A tryptophan in a loop marks one end of the binding site on this target, a DUF1654 domain-containing protein from Pseudomonas. From there the site runs across helices bearing both hydrophobic and charged side chains. All structures and binding outcomes here are computed predictions, not experimental measurements.

Target: MRTSPSFSTTPPHTYERIGHRLRDLVSAPKAQRLQCVTVRRLKEEDPADWRRVINEIAGTAGVKVEDLGNEAYRIAWSDYCDY

Starting minibinder, 94 residues: AMRKLNRIERALERVERRVDRLLAESRAGGDRREIRRKTRKARKRYDKLSQRWVEVKAEAERNGEATREVRNKLNKLIVMMIFIRYFLRVLENQ

Structure prediction before any mutation:
Amino acid sequence: MRTSPSFSTTPPHTYERIGHRLRDLVSAPKAQRLQCVTVRRLKEEDPADWRRVINEIAGTAGVKVEDLGNEAYRIAWSDYCDY
Amino acid sequence: AMRKLNRIERALERVERRVDRLLAESRAGGDRREIRRKTRKARKRYDKLSQRWVEVKAEAERNGEATREVRNKLNKLIVMMIFIRYFLRVLENQ
């Protein structure tokens, strides 16, 4: 039996890096004005880690995540508090 | 409602700073037992604040107090909660 050790040597690094990139995108002035942002996986980002990041964000109180296809998502935080 | 939300915001800022320090300590090879203990404490504080946010939102809606300013603050706090929660998970998986 063989397991690939390469993915286990970098999971925290890759996962954490995606989170920092998404924090920058969410914090951008345009995203803050709109209270949403569209994000897409970069080629160098591991698809499993990407999915895990999106799932964590979607689990947050007040957040809605819409799958747009082509590994793109809309992350929105305005509709939860819309009056 | 705004006074309660400002208190939540200040508390979340403190948790955020603690999480950032723990991430730095983890990358620097710090004491794993201490990092794990402090992560558990930060998670408990975050969970209480997240629940408090839900309660304050519901109270504001029931009382007709979800003004534009209150909604804007509620939404701003969501952004903080997203990344505090995310990085707590990073620490917990180490």
């Amino acid at each position: 039996m063989r397991t690939s050790p390469s993915f286990s040597t970098t999971p925290p690094h890759t996962y954490e890096r995606i989170g920092h990139r998404l924090r920058d995108l969410v914090s951008a002035p345009k995203a803050q004005r709109l209270q949403c942002v569209t994000v897409r996986r970069l080629k160098e980002e591991d698809p499993a880690d990407w999915r895990r990041v999106i799932n964590e964000i979607a689990g947050t109180a007040g957040v809605k995540v819409e799958d747009l296809g082509n590994e793109a998502y809309r992350i929105a935080w305005s509709d939860y508090c819309d009056y | 409602a705004m006074r309660k939300l400002n208190r939540i915001e200040r508390a979340l800022e403190r948790v955020e700073r603690r999480v950032d320090r723990l991430l730095a300590e983890s990358r620097a090879g710090g004491d794993r037992r201490e990092i794990r203990r402090k992560t558990r404490k930060a998670r408990k504080r975050y969970d209480k604040l997240s629940q408090r946010w839900v309660e304050v939102k519901a109270e504001a809606e029931r009382n007709g107090e979800a003004t534009r300013e209150v909604r804007n603050k509620l939404n701003k706090l969501i952004v903080m909660m997203i990344f505090i929660r995310y990085f707590l998970r990073v620490l917990e998986n180490q």

The binder mainly uses helix 3. Its N75, I78 and V79 gather around target W77, its F83 and F87 lie against target R23, and its R85, Y86 and R89 meet target E56. Each design alters the incumbent, the best binder so far.

## Design 1: A66V

Binder A66, in a loop, has no stable contact with the target. Predicted affinity is essentially unchanged with A66V, and the incumbent stays. Valine finds no steady partner either, which probably explains the indifference.

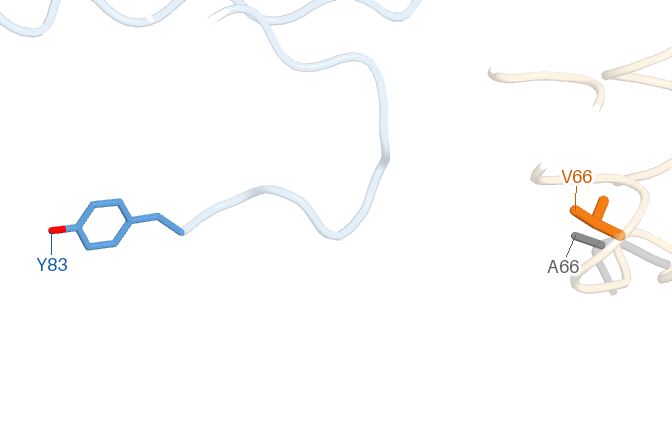
A66V with target Y83, showing the old side chain in gray, the new in orange and the target in blue. Dashes in these pictures mark polar contacts in a single prediction; only those that persist from model to model count as bonds in the text.

## Design 2: A66F/V79Y

The same loop position changes along with V79, which rests on target V26 and W77. The pair is predicted to be tolerated, but is not kept. F66 stays free, while Y79 keeps V26, gives up W77 and hydrogen-bonds to target S27, perhaps an even trade.

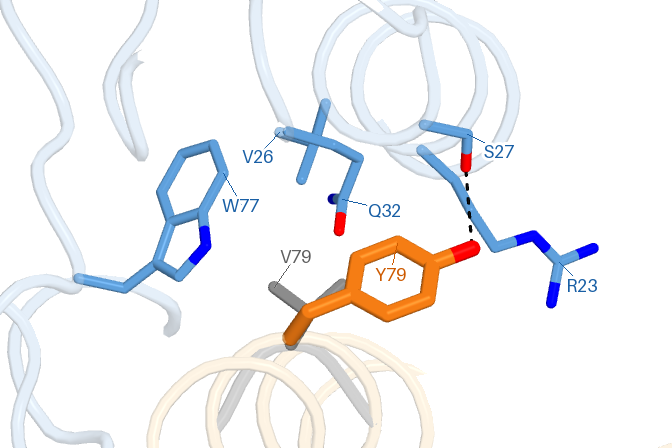
V79Y with target V26, S27 and W77.

## Design 3: F83Y/R89K

Binder F83 covers target L22, R23 and V26, and R89 forms a salt bridge with target E56. Predicted affinity falls. Y83 retains only R23, and K89 touches E56 without the bridge. Either reduced hydrophobic burial or the lost charge pair could be responsible.

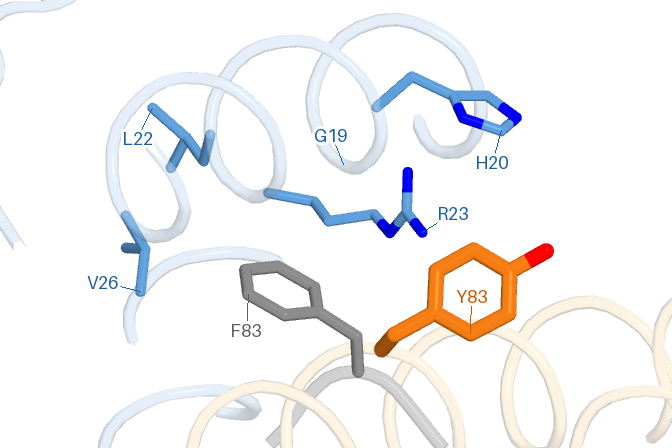
F83Y with target L22, R23 and V26.

## Design 4: D20N

On binder helix 1, D20 only grazes target R23. With asparagine, predicted affinity rises sharply, and this becomes the incumbent. N20 has no persistent contact, while binder Y86 gains a hydrogen bond to the target E16 backbone and leaves target E56. These small shifts do not readily explain so large a gain.

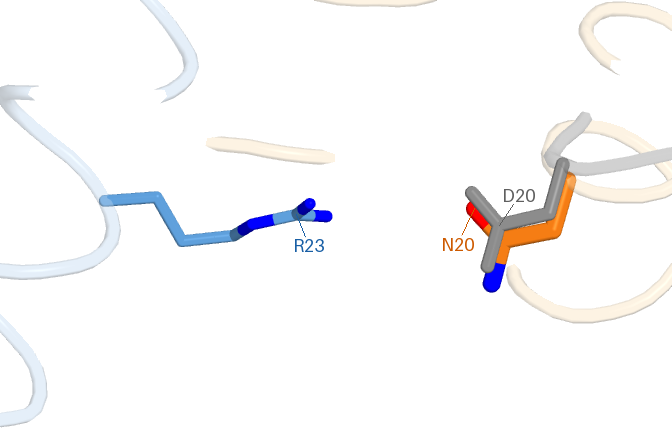
D20N with target R23.

## Design 5: I78Y/F83Y

Tyrosines replace I78, which sits against target G62 and W77, and F83, on the patch around target V26. The result is a far poorer predicted binder. It cannot be placed reliably, so crowding at 78 and an unwelcome hydroxyl at 83 remain conjectures.

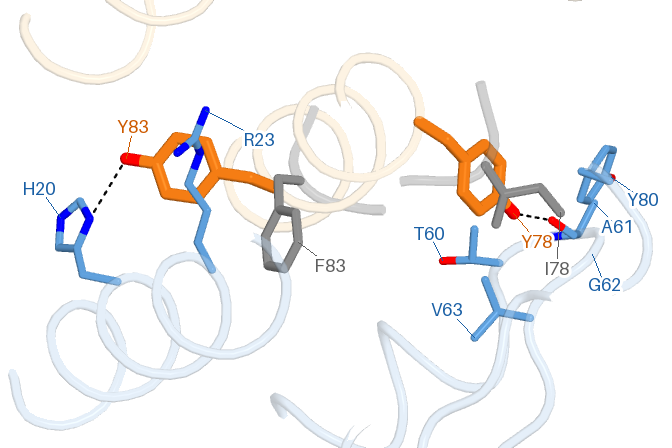
I78Y/F83Y with target R23, G62 and V63.

## Design 6: Y86K/R89M

Binder Y86 lies on target Y15 and G19 and hydrogen-bonds to the backbone of Y15 and E16, while R89 pairs with target E56. Predicted affinity decreases steeply, leaving no dependable binding geometry. Removing a ring and a salt bridge together plausibly unmoors this end of the helix.

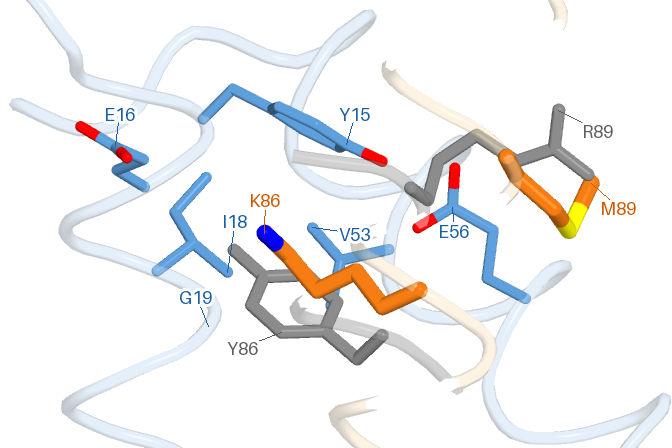
Y86K/R89M with target Y15, E16, G19 and E56.

## Design 7: N75G

Binder N75 hydrogen-bonds to target Q35 and leans on Q35 and W77. Glycine is predicted to be severely damaging. It scarcely reaches either residue, and binder F87 loses target R23, which gains a salt bridge to binder E16. The cost may reflect this wider rearrangement as much as the missing amide.

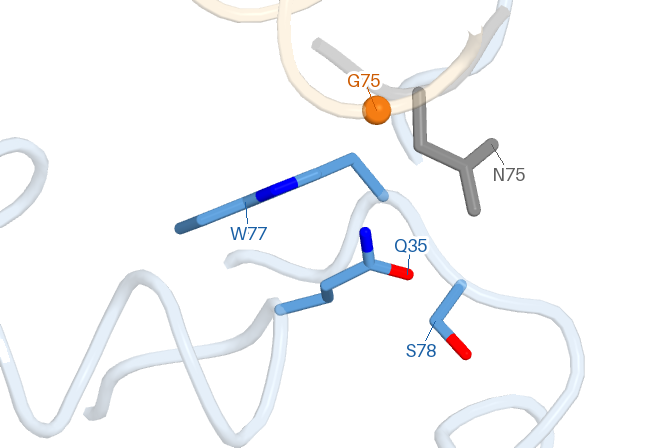
N75G with target Q35, W77 and S78.

## Design 8: R71K/F87D

Binder R71 has no regular partner, whereas F87 lies against target H20 and R23. The modelled interface improves, and both substitutions join the incumbent. K71 brushes target Y80, and D87 forms a salt bridge with R23, although some packing on target L22 and V26 is lost. Charge complementarity is the likelier benefit, but the substitutions are not separated.

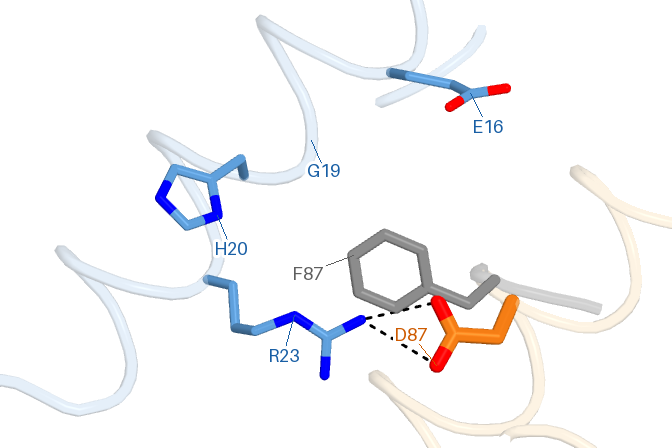
F87D with target H20 and R23.

## Design 9: V79S/Y86S

Serines replace V79, on target W77, and Y86, which now spans target Y15, G19 and V53. Predicted affinity falls a long way. S79 hydrogen-bonds to target Q32, S86 hardly reaches Y15, and binder D87 loses its bridge. Serine is probably too small to replace the lost packing, though the blame cannot be apportioned.

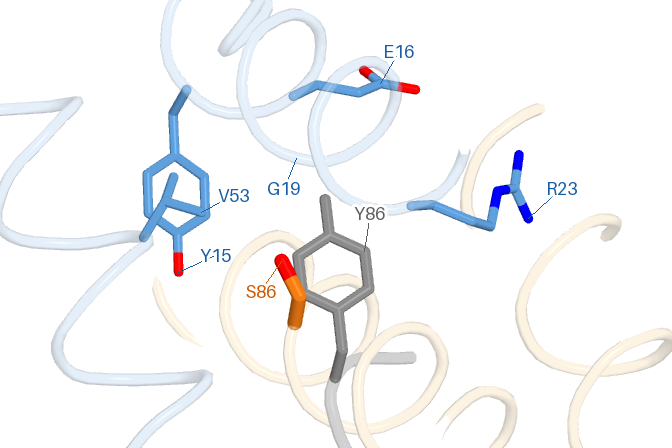
Y86S with target Y15, G19 and V53.

## Design 10: F83Y/R89L

In the incumbent, F83 contacts target R23 and V26, and R89 still bridges to target E56. The modelled interface deteriorates greatly with this pair. Y83 loses V26, and L89 touches E56 but cannot complement its charge. The heavier penalty than in design 3 may reflect losing the positive charge altogether, though the background also differs.

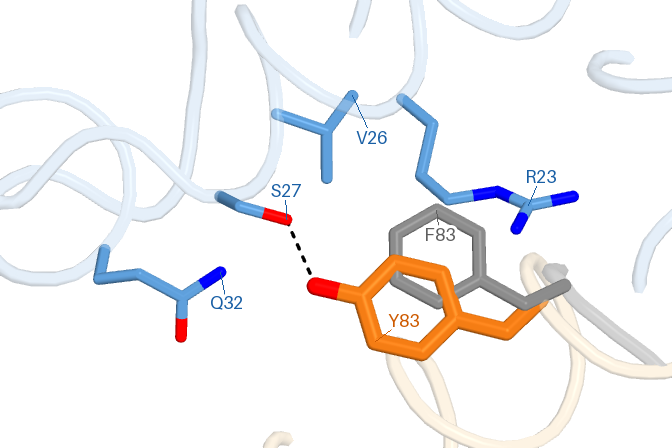
F83Y with target R23 and V26.

## Design 11: R18E/D87F

Binder R18 makes no lasting target contact, and D87 pairs with target R23. Predicted affinity decreases. E18 is equally unengaged, while F87 returns to target H20 and R23. This supports a preference for the salt bridge, although the charge reversal on helix 1 could contribute.

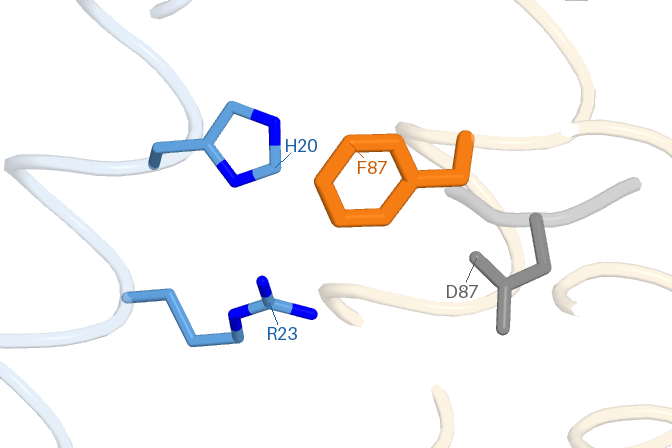
D87F with target H20 and R23.

## Design 12: Y86H

This substitution acts alone on Y86, with its backbone hydrogen bonds and its seat on target Y15, G19 and V53. Histidine makes a poorer predicted binder. It keeps Y15 and G19 and hydrogen-bonds to target E56, but loses V53 and the bonds to Y15 and E16. Binder R85 and R89 also lose their bridges to E56, so the shorter ring seems to disturb its neighbours too.

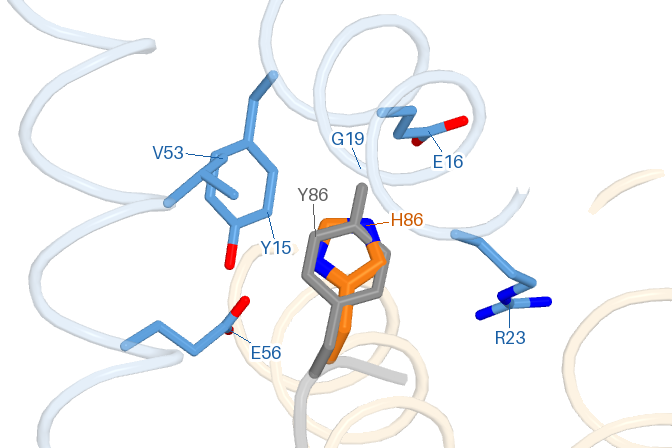
Y86H with target Y15, G19, V53 and E56.

## Design 13: N75S/D87Q

Binder N75 engages target Q35 and W77, and D87 holds target R23. The combination is predicted to be damaging. S75 preserves the hydrogen bond without the packing, and Q87 only skims R23. As in design 11, losing the acid is a plausible cause, again not isolated.

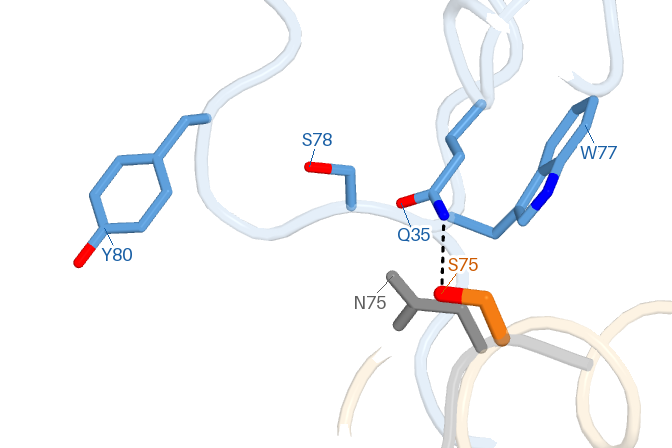
N75S with target Q35 and W77.

## Design 14: N75G

Glycine again replaces the asparagine that meets target Q35 and W77, now in a binder carrying K71 and D87. Predicted affinity holds about level, and the incumbent keeps N75. G75 again makes only glancing contact, while binder V79 regains target V26. The contrast with design 7 suggests that this background depends less on N75, perhaps because D87 steadies the helix.

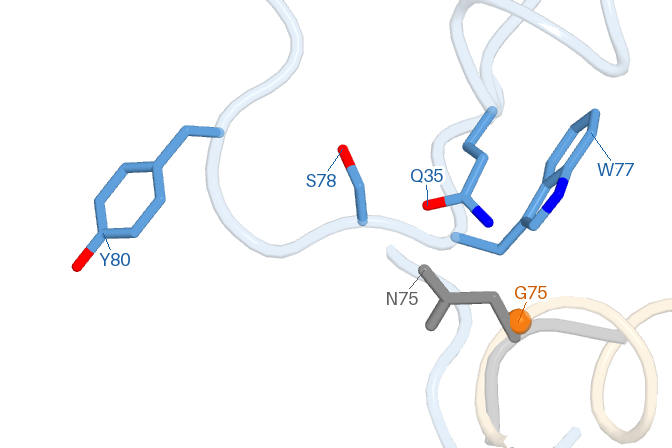
N75G with target Q35, W77 and Y80.

## Design 15: I78Q/R89A

These substitutions remove I78 from target G62 and W77, and R89 from target E56. Predicted affinity falls heavily. Q78 keeps W77 and hydrogen-bonds to the backbone of target A61 and G62, while A89 touches E56 with no bridge. The new bonds apparently cannot repay burying a polar group, losing a charge pair, or both.

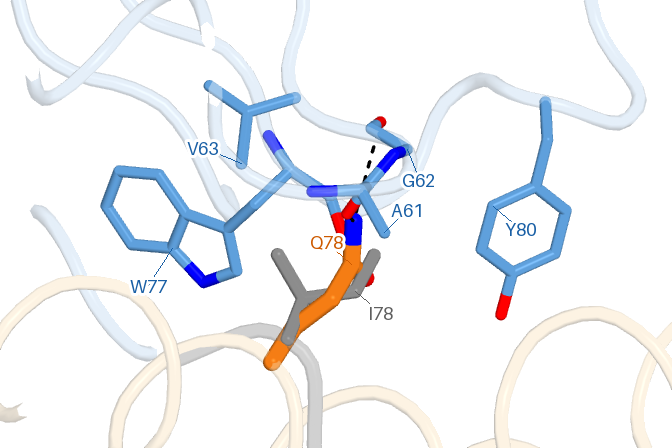
I78Q with target A61, G62 and W77.

## Design 16: I78V/F83W

Binder I78, against target G62 and W77, shrinks, while F83, against target R23 and V26, grows. Predicted affinity increases, and both are carried forward. V78 keeps the same partners, and W83 adds target L22. The larger ring probably fills this patch better, although valine may share the credit.

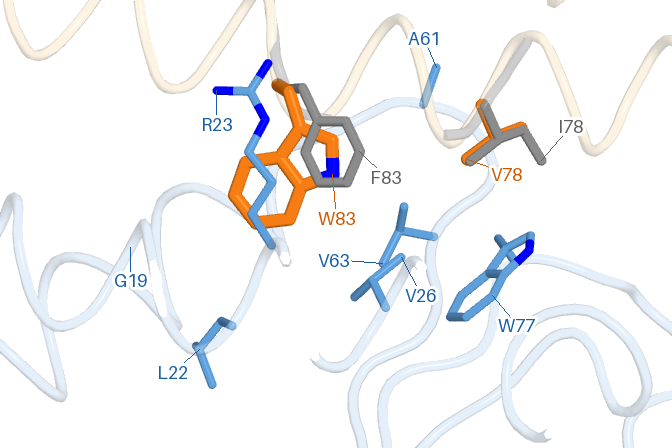
I78V/F83W with target L22, R23, V26 and W77.

## Design 17: N75Q/I82T

Binder N75 now rests on target W77 and S78, and I82 on target T60 and V63. The modelled interface deteriorates. Q75 exchanges W77 for target Q35 and hydrogen-bonds to S78, while T82 touches target I57 instead of its former partners. Lost hydrophobic contact at either position could account for this.

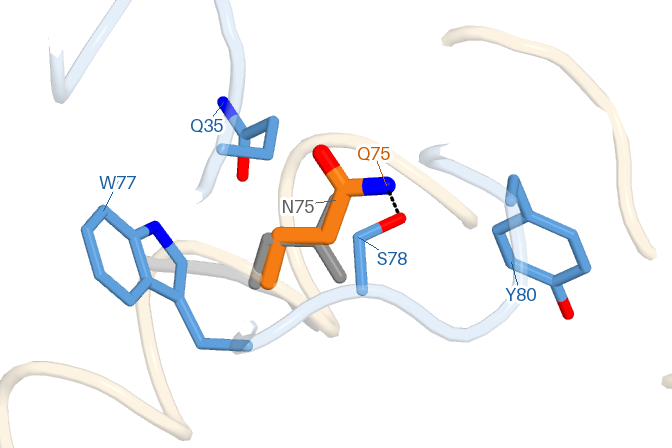
N75Q with target Q35, W77 and S78.

## What the target wants

The best is design 16, carrying D20N/R71K/I78V/F83W/F87D. It is a far better predicted binder than the start, with a confidently modelled interface.

Final sequence: AMRKLNRIERALERVERRVNRLLAESRAGGDRREIRRKTRKARKRYDKLSQRWVEVKAEAERNGEATREVKNKLNKLVVMMIWIRYDLRVLENQ

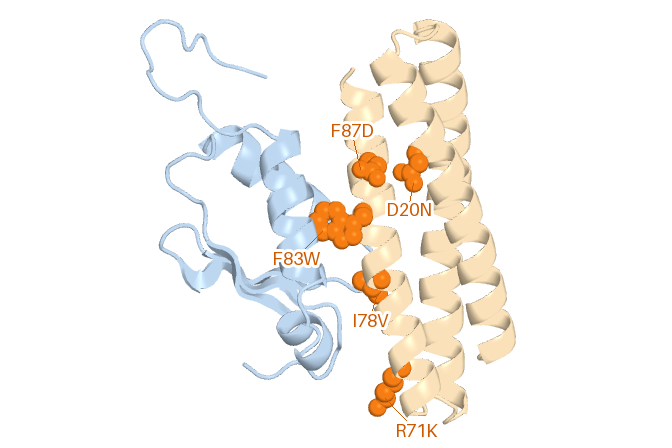
The final complex, with the target pale blue, the binder pale orange and the substituted side chains as orange spheres.

The predictions favor a helix with a hydrophobic stretch followed by matched charges. Compact aliphatic residues at binder 78, 79 and 82 cover target T60, G62, V63 and W77, though 79 also accepts tyrosine. Position 83 suits tryptophan or phenylalanine against target L22, R23 and V26. Position 86 favors tyrosine, which both packs around target Y15 and reaches its backbone. The preferred charges are aspartate at 87 for target R23 and arginine at 89 for target E56, alongside binder R85, which is never varied.

Asparagine is favored over aspartate at binder 20 for unclear reasons, and the value of N75 depends on its background. The predictions argue against shortening Y86, replacing R89, putting tyrosine at 78 or 83, or making 78 or 82 polar. Of those warnings, only the one at 86 is backed by a single substitution; the others come from pairs.